The target is a bacterial polyketide cyclase/dehydrase.

Target sequence: MSKVSMSTRIDASANQVWKVLSDFNGIPVFVDAFEKSTMEGLGVGAVRSLTLKSGGPPIVEKLERIDELAKTLSYSIVTSPLPLKDYFSTVEVIDLGSGQCEVKWYSTFEPKDVPEAEAVKIVEGVYTGGFEGLKKLFGAKLLK

Starting antibody Fv: VH: QVQLLESGAVLARPGTSVKISCKASGFTLTKRVMHWVKQRPGQGLEWIGGNDAGDGEAMYDPKFQGRVTITADTSTSTVFMELSSLRSEDTAVYYCARRQAISLDYWGQGTLVTVSS VL: DIQMTQSPSSLSASVGDRVTITCKASQDISKLLSWYQQKPEKAPKSLIYYTDSLEDGVPSRFSGSGSGTDYTLTISSLQPEDFATYYCLQPGWDTMTFGGGTKVEIK

Structure prediction before any mutation:
């Protein structure tokens, strides 16, 4: 079982950051690799289809858990062109006080037809890109 | 606790320049983008530009490009807006505002600039 | 450059009325929209961020909604202190764009 766990601090309130992260269909707002998202269903069990800017088949993901009090959201891959299987991921927002928060993004998965190191780098790249998008969105500077 | 205190009202002649200030307290200036917003008498809000004191980047609405300069002095926690070649339509209240995420959460009290024709 | 069309430009309503103000963007803005209240001779005050999240201390009679290009501010039961001008803001990647404003007058 392969694992990735990454975190970042954001100079924005936990409530504001959670509002964006908890919008399951809204991930293109901060993950630049995605052109758009469409969603079927509401709440747990909802399925989003993510169109990549690079083209190819969409990434289809299912909302598995959302906890508004704990500010956690978990999702899994239904279908994907990425070389991963059994992908399960959680995003968590931790209030640090003083208008700051920490975002944790972590997953478990198995590599599919690639070495583990390659699968891990792909997931880390997605999370790095998402954290950079969040920092830009939440006031590190004007977003381009 | 966050406060934005702008400089006092200005009376200016056409063709001159004005530089107004916005002193920030209660937060670290280099961790936020600061913006300037214009409001002519009886008119709506109009974005002028912003300054990221952390990396020195400034952005301007194209209609102010070339006449406006927005700068920051981190040692005094102060943002400045300089507007040159003043015209009668530059008579307005000028607000500084702090960007927090996707909103402007704190605003200065406004600086009235009057350009007498 | 994104254009924001806010309507109506003004309205008159009685205390207790439901008031609806709309902003329409020239393109999909993915819920990146905030609402501001400005009383005469005062600085604007942030009301709502990310379409529908109320700022701290904002009364629950204020609500926001929308997606894509169409966004709405609603005051469910207008109060005398709600006499103000309201603005939407789209905080773009390169620029920020305010709507033209809606002046709400209390009869």
């Amino acid at each position: 079982m392969s694992k990735v766990s990454m975190s970042t601090r954001i100079d924005a309130s936990a409530n504001q950051v959670w509002k964006v992260l908890s919008d399951f269909n809204g991930i293109p707002v901060f993950v630049d690799a995605f052109e758009k998202s469409t969603m079927e269903g509401l709440g747990v069990g909802a399925v989003r289809s993510l169109t990549l800017k690079s083209g190819g088949p969409p990434i289809v993901e299912k909302l598995e858990r959302i906890d508004e009090l704990a500010k956690t959201l978990s999702y899994s891959i239904v279908t994907s062109p990425l070389p991963l299987k059994d992908y399960f991921s959680t995003v968590e927002v931790i209030d640090l006080g003083s208008g700051q928060c920490e975002v944790k993004w972590y997953s478990t998965f198995e590599p599919k037809d690639v070495p583990e190191a390659e699968a891990v780098k792909i997931v880390e790249g997605v999370y790095t890109g998402g954290f950079e998008g969040l920092k830009k969105l939440f006031g590190a500077k004007l977003l381009k | 606790q966050v406060q934005l205190l702008e400089s006092g009202a200005v009376l200016a002649r056409p063709g001159t320049s004005v530089k107004i200030s916005c002193k920030a307290s209660g937060f670290t200036l280099t961790k936020r983008v600061m913006h300037w917003v214009k409001q002519r008498p009886g008119q709506g809000l109009e974005w002028i530009g912003g300054n990221d004191a952390g990396d020195g980047e400034a952005m301007y609405d194209p209609k102010f490009q070339g006449r406006v300069t927005i700068t920051a002095d981190t040692s005094t926690s102060t943002v400045f807006m300089e507007l040159s070649s003043l015209r009668s339509e530059d008579t307005a209240v000028y607000y500084c505002a702090r960007r927090q995420a996707i909103s402007l959460d704190y605003w200065g009290q406004g600086t009235l600039v009057t350009v007498s024709s | 450059d994104i254009q924001m069309t806010q309507s109506p430009s003004s309205l008159s309503a009685s205390v207790g009325d439901r008031v609806t103000i709309t902003c329409k963007a020239s393109q999909d803005i993915s819920k990146l929209l905030s609402w501001y209240q400005q009383k005469p001779e005062k600085a604007p005050k942030s009301l709502i961020y990310y379409t529908d999240s109320l700022e701290d201390g904002v009364p629950s009679r204020f609500s926001g909604s929308g997606s894509g290009t169409d966004y709405t501010l609603t005051i469910s039961s207008l109060q005398p202190e709600d006499f103000a001008t309201y603005y939407c803001l789209q905080p773009g990647w390169d620029t920020m764009t305010f709507g033209g404003g809606t002046k709400v007058e209390i009869k």

All structures and binding effects described here were predicted by computation, and none was measured.

The first variant changed K to D at position L:31, in CDR-L1 (H: and L: mark the antibody's heavy and light chains, each numbered sequentially, and target residues have no prefix). The lysine had formed a salt bridge with D23. Predicted binding after the edit was worse than that of the starting antibody, which remained the working design. The complex could not be modelled reliably, but an aspartate facing D23 would likely turn attraction into repulsion.

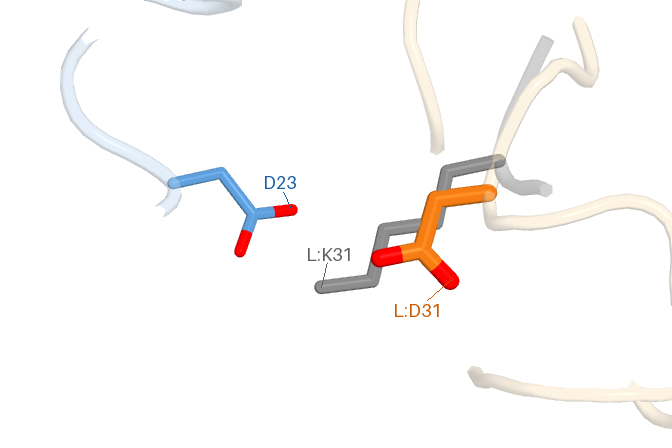
The K to D edit at L:31 beside D23, with the old side chain in gray, the new one in orange and the target in blue. In every panel, a dashed line is a polar contact in that particular model; the discussion ignores those that don't recur across predictions.

Next came Y to F at position L:50, in CDR-L2, where the tyrosine rested against K19, V20 and D23 and hydrogen-bonded to D23. The edit left the antibody a weaker predicted binder and was dropped. No dependable structure emerged. Since phenylalanine keeps the ring and lacks only the hydroxyl, the bond to D23 probably mattered.

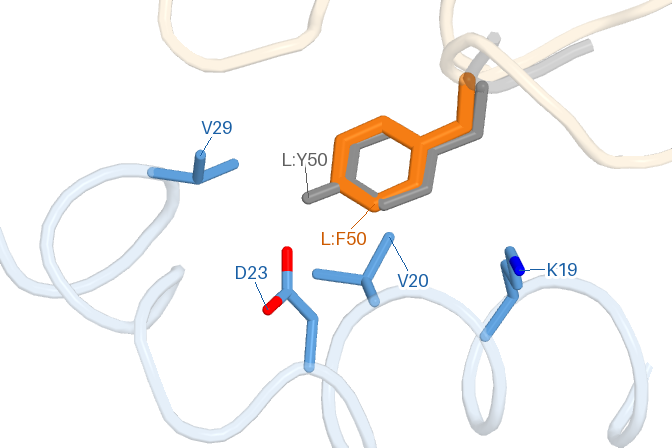
The Y to F edit at L:50, with K19, V20, D23 and V29.

One variant combined K to N at position H:31, Y to L at position L:50 and G to E at position L:92. The CDR-H1 lysine had leaned on D11, the tyrosine had held its patch around D23, and the CDR-L3 glycine had grazed L143. In the prediction, the trio seemed to hurt binding, and it was set aside. Its placement on the target was uncertain. Leucine offers neither ring nor hydroxyl, though any of the edits could have contributed.

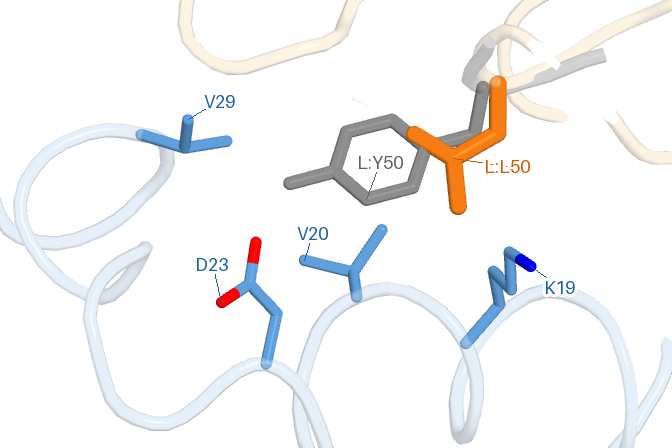
The Y to L edit at L:50, with K19, V20, D23 and V29.

Another brought together A to V at position H:101, Y to W at position L:49 and Y to D at position L:50. The CDR-H3 alanine had sat against F138, the framework residue L:Y49 against Q16, and L:Y50 against K19, V20 and D23. With these edits, the complex was expected to form less readily, so the working design stood. The new contacts could not be established. Crowding by the larger side chains and an acid near D23 were both plausible causes.

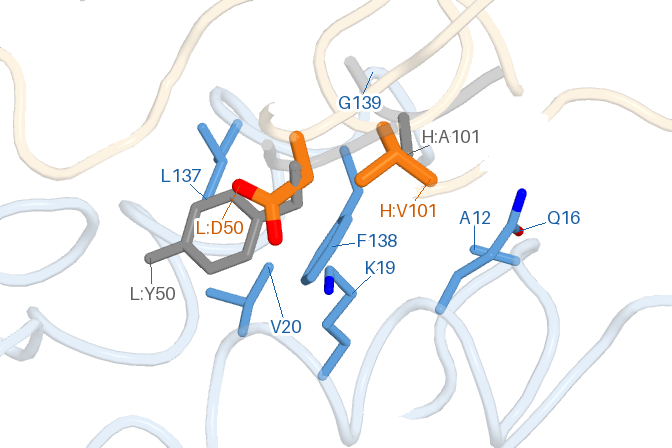
The A to V edit at H:101 and Y to D edit at L:50, with target residues including Q16, K19, V20 and F138.

The alanine touching F138 was then changed alone, A to W at position H:101. This variant showed reduced predicted binding and was discarded. There was no trustworthy structure to inspect, but a pocket that suits a methyl group may have no room for an indole. The earlier valine result fitted that reading without confirming it.

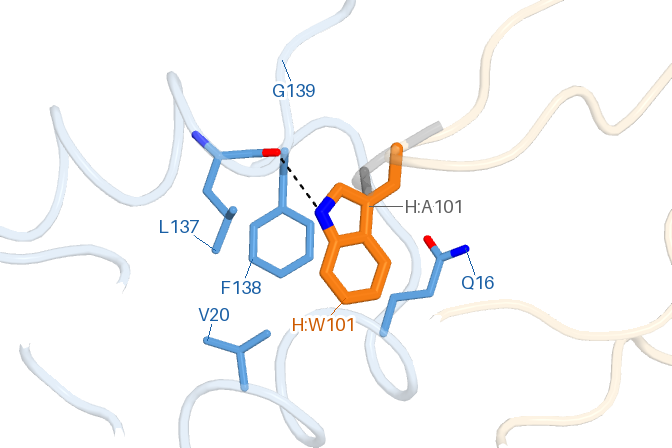
The A to W edit at H:101, with Q16, V20, L137, F138 and G139.

The following edit was G to Q at position L:92, where the glycine had only brushed L143. Computed binding was on par with that of the working design, which stayed unchanged. The glutamine found no lasting partner. Elsewhere, H:R99 gained a hydrogen bond to the L137 backbone and H:I102 met F138, while L:S53 lost touch with K19. Position L:92 seemed to contribute little directly.

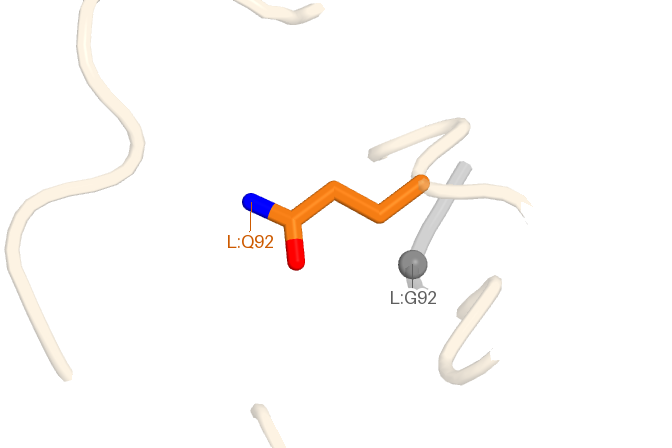
The G to Q edit at L:92, with no target residue near enough to draw.

Then came D to R at position H:52, Y to D at position L:50 and D to Y at position L:94. The CDR-H2 aspartate had lain against K141, the tyrosine had bonded to D23, and the CDR-L3 aspartate had skimmed L143 and K144. Together, the edits left a weaker predicted binder and were not kept. The binding arrangement was unresolved. Arginine near K141 and aspartate near D23 could each bring like charges together, but neither was tested alone.

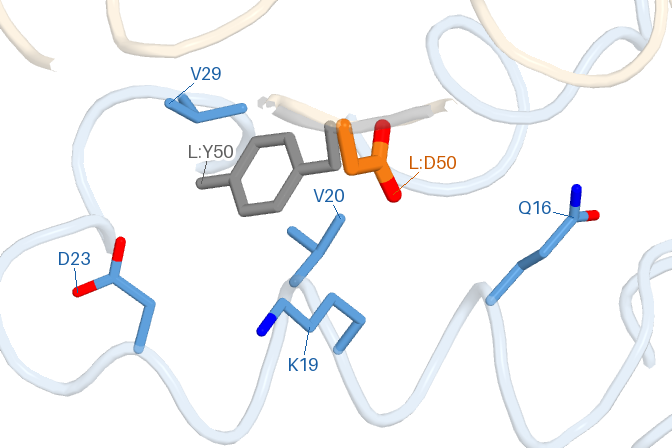
The Y to D edit at L:50, overlaid on the earlier design's pose, with Q16, K19, V20, D23 and V29.

A further variant carried K to A at position H:31, R to I at position H:99 and Y to R at position L:50. The lysine had contacted D11, the CDR-H3 arginine had lightly touched L137 and L143, and the tyrosine had covered K19, V20 and D23. The set appeared to hurt modelled binding and was abandoned, with no reliable picture of the complex. Arginine at L:50 could in principle pair with D23, but might fit poorly beside K19 and V20. The other edits prevented a firm conclusion.

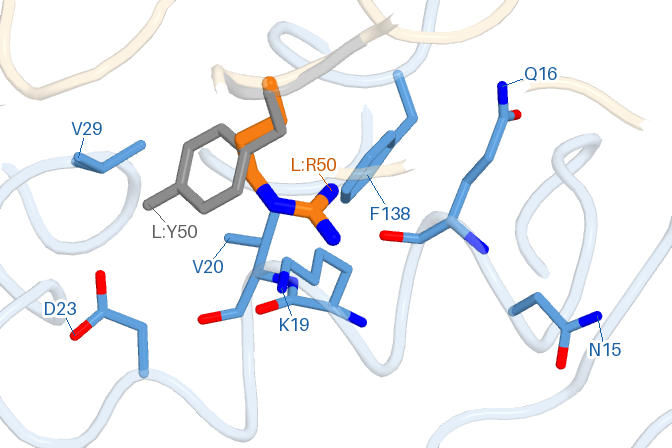
The Y to R edit at L:50, overlaid on the earlier design's pose, with target residues including K19, V20 and D23.

In CDR-L1, S to K at position L:30 replaced a serine that hardly reached V29. The complex was predicted to form more readily, and this variant became the working design. The lysine packed against V29, although H:R32 lost its salt bridge with D11. The longer side chain probably helped by spanning a gap to the target's loop-side surface that serine could not fill.

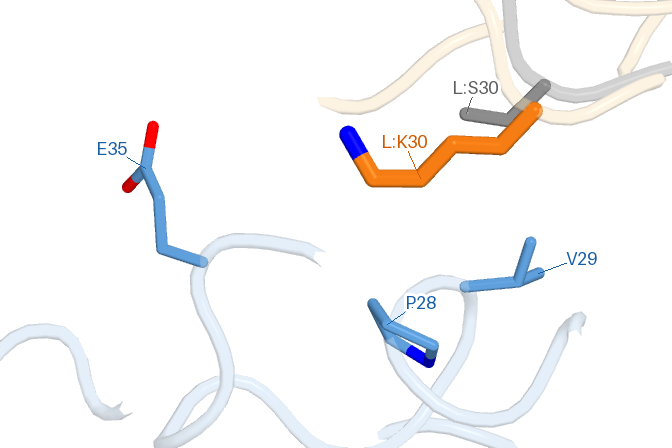
The S to K edit at L:30, with P28, V29 and E35.

On that background came K to D at position H:31, R to H at position H:32 and K to R at position L:30. H:K31 had now been salt-bridged to D11, H:R32 had packed on D11 and bonded to its backbone, and L:K30 had rested on V29. The variant showed reduced computed binding and was dropped.

The new aspartate put a negative charge beside D11, and the histidine held no steady contact. H:V33 also lost K141 and L142, and H:Q100 lost its hydrogen bond to Q16. On the other hand, L:R30 packed on P28 and V29 and bonded to the backbones of P28 and E35, while H:D52 gained a salt bridge with K141. The heavy-chain losses probably outweighed these gains, leaving the arginine's own value unknown.

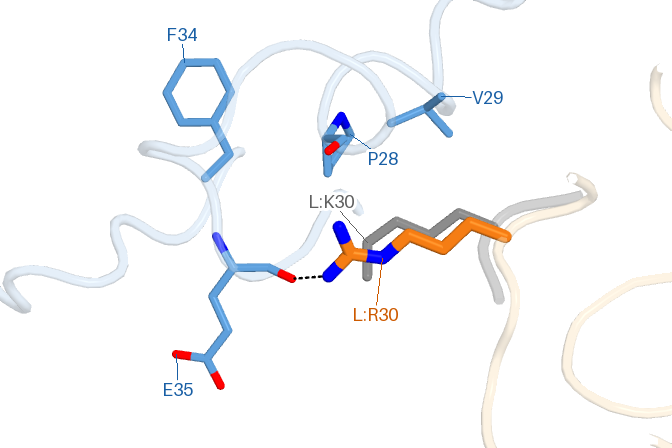
The K to R edit at L:30, with P28, V29, F34 and E35.

The next combination was A to T at position H:58, S to A at position L:53 and W to L at position L:93. The CDR-H2 alanine had grazed L142, the CDR-L2 serine had touched K19, and the CDR-L3 tryptophan had packed against L143. Predicted binding was better than that of the working design, and all three edits were carried forward. The threonine made no persistent contact, L:A53 stayed against K19, and the leucine settled on K136 and L137. A smaller hydrophobic side chain may have suited that helix surface, but no edit could be credited individually.

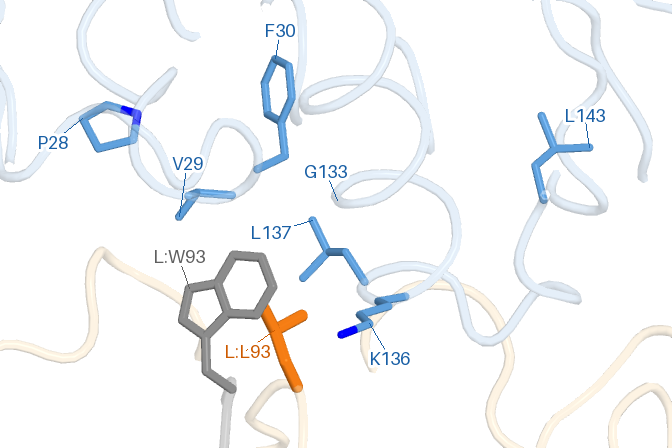
The W to L edit at L:93, with target residues including K136, L137 and L143.

D to S at position H:52 followed, at an aspartate that by now only skimmed A140, K141 and L142. It left an equally good predicted binder and was not adopted. The serine packed against L142, and L:L93 picked up L143. The negative charge at H:52 was apparently dispensable in this setting.

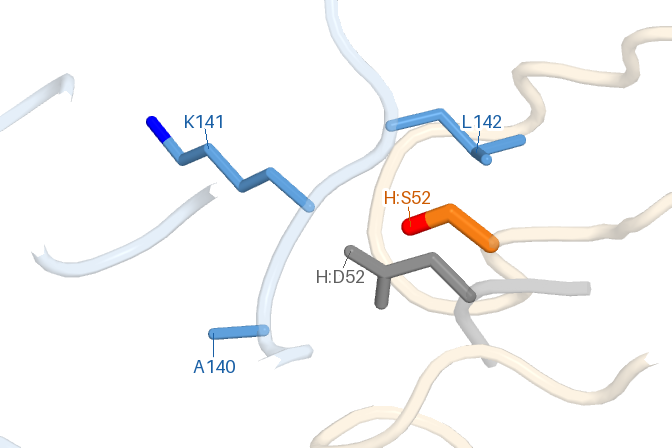
The D to S edit at H:52, with A140, K141 and L142.

In CDR-H3, R to F at position H:99 replaced an arginine that bonded to the L137 backbone and lay against G139. The prediction pointed to a large gain in binding, and the variant became the working design. The phenyl ring packed against L137, G139 and L143. Around it, H:R32 gained a hydrogen bond to the F138 backbone, H:M59 met L142, and H:I102 formed a backbone-to-backbone bond with L137. A nonpolar ring likely suited this leucine-lined spot better than a charge and let its neighbors sit closer. Isoleucine had been tried here only alongside other edits, including loss of L:Y50, so whether the side chain had to be aromatic remained open.

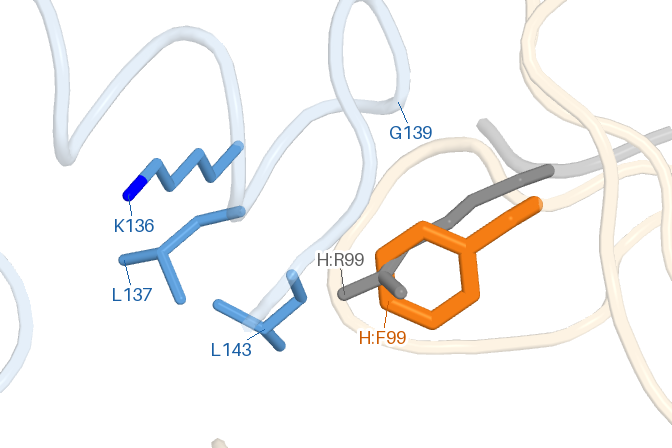
The R to F edit at H:99, with K136, L137, G139 and L143.

Back in CDR-L1, K to M at position L:30 replaced a lysine that now packed on P28 and bonded to the E35 backbone. The complex was expected to form about as readily, and the lysine stayed. Methionine gave up the hydrogen bond but lay against both P28 and V29, suggesting that reach and packing mattered more here than charge.

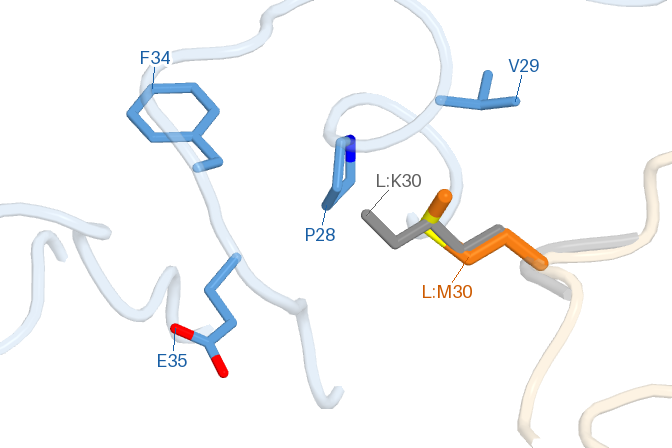
The K to M edit at L:30, with P28, V29, F34 and E35.

The best design overall carried H:T58, H:F99, L:K30, L:A53 and L:L93. It was predicted to bind far better than the starting antibody, with a confidently modelled interface.

Final design: VH: QVQLLESGAVLARPGTSVKISCKASGFTLTKRVMHWVKQRPGQGLEWIGGNDAGDGETMYDPKFQGRVTITADTSTSTVFMELSSLRSEDTAVYYCARFQAISLDYWGQGTLVTVSS VL: DIQMTQSPSSLSASVGDRVTITCKASQDIKKLLSWYQQKPEKAPKSLIYYTDALEDGVPSRFSGSGSGTDYTLTISSLQPEDFATYYCLQPGLDTMTFGGGTKVEIK

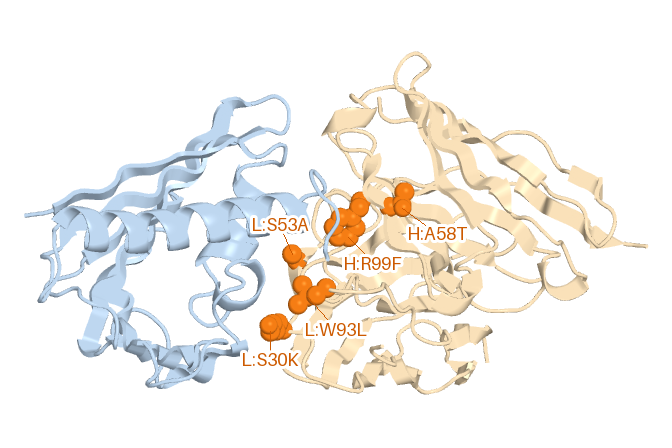
The whole final complex, with the target in pale blue, the antibody in pale orange and side chains that differ from the start as orange spheres.

The predictions favor a binder that grips two main patches. Along the target's stretch from L137 to L143, they favor nonpolar packing, above all phenylalanine at H:99, supported by H:V33, H:M59 and H:I102. Backbone hydrogen bonds to L137, F138 and G139 accompany that packing, and a small residue at H:101 fits beside F138. Around K19, V20 and D23, they favor tyrosine at L:50, hydroxyl included, and a positive charge at L:31, with L:D52 pairing with K19. At the edges, a long side chain at L:30 reaches P28 and V29, H:R32 holds D11, and H:E57 pairs with K144.

Positions H:52 and L:92 look more tolerant, at least of small or neutral polar residues. The predictions argue against replacing L:Y50, putting a bulky residue at H:101, or placing an acid opposite D23 and, less certainly, D11.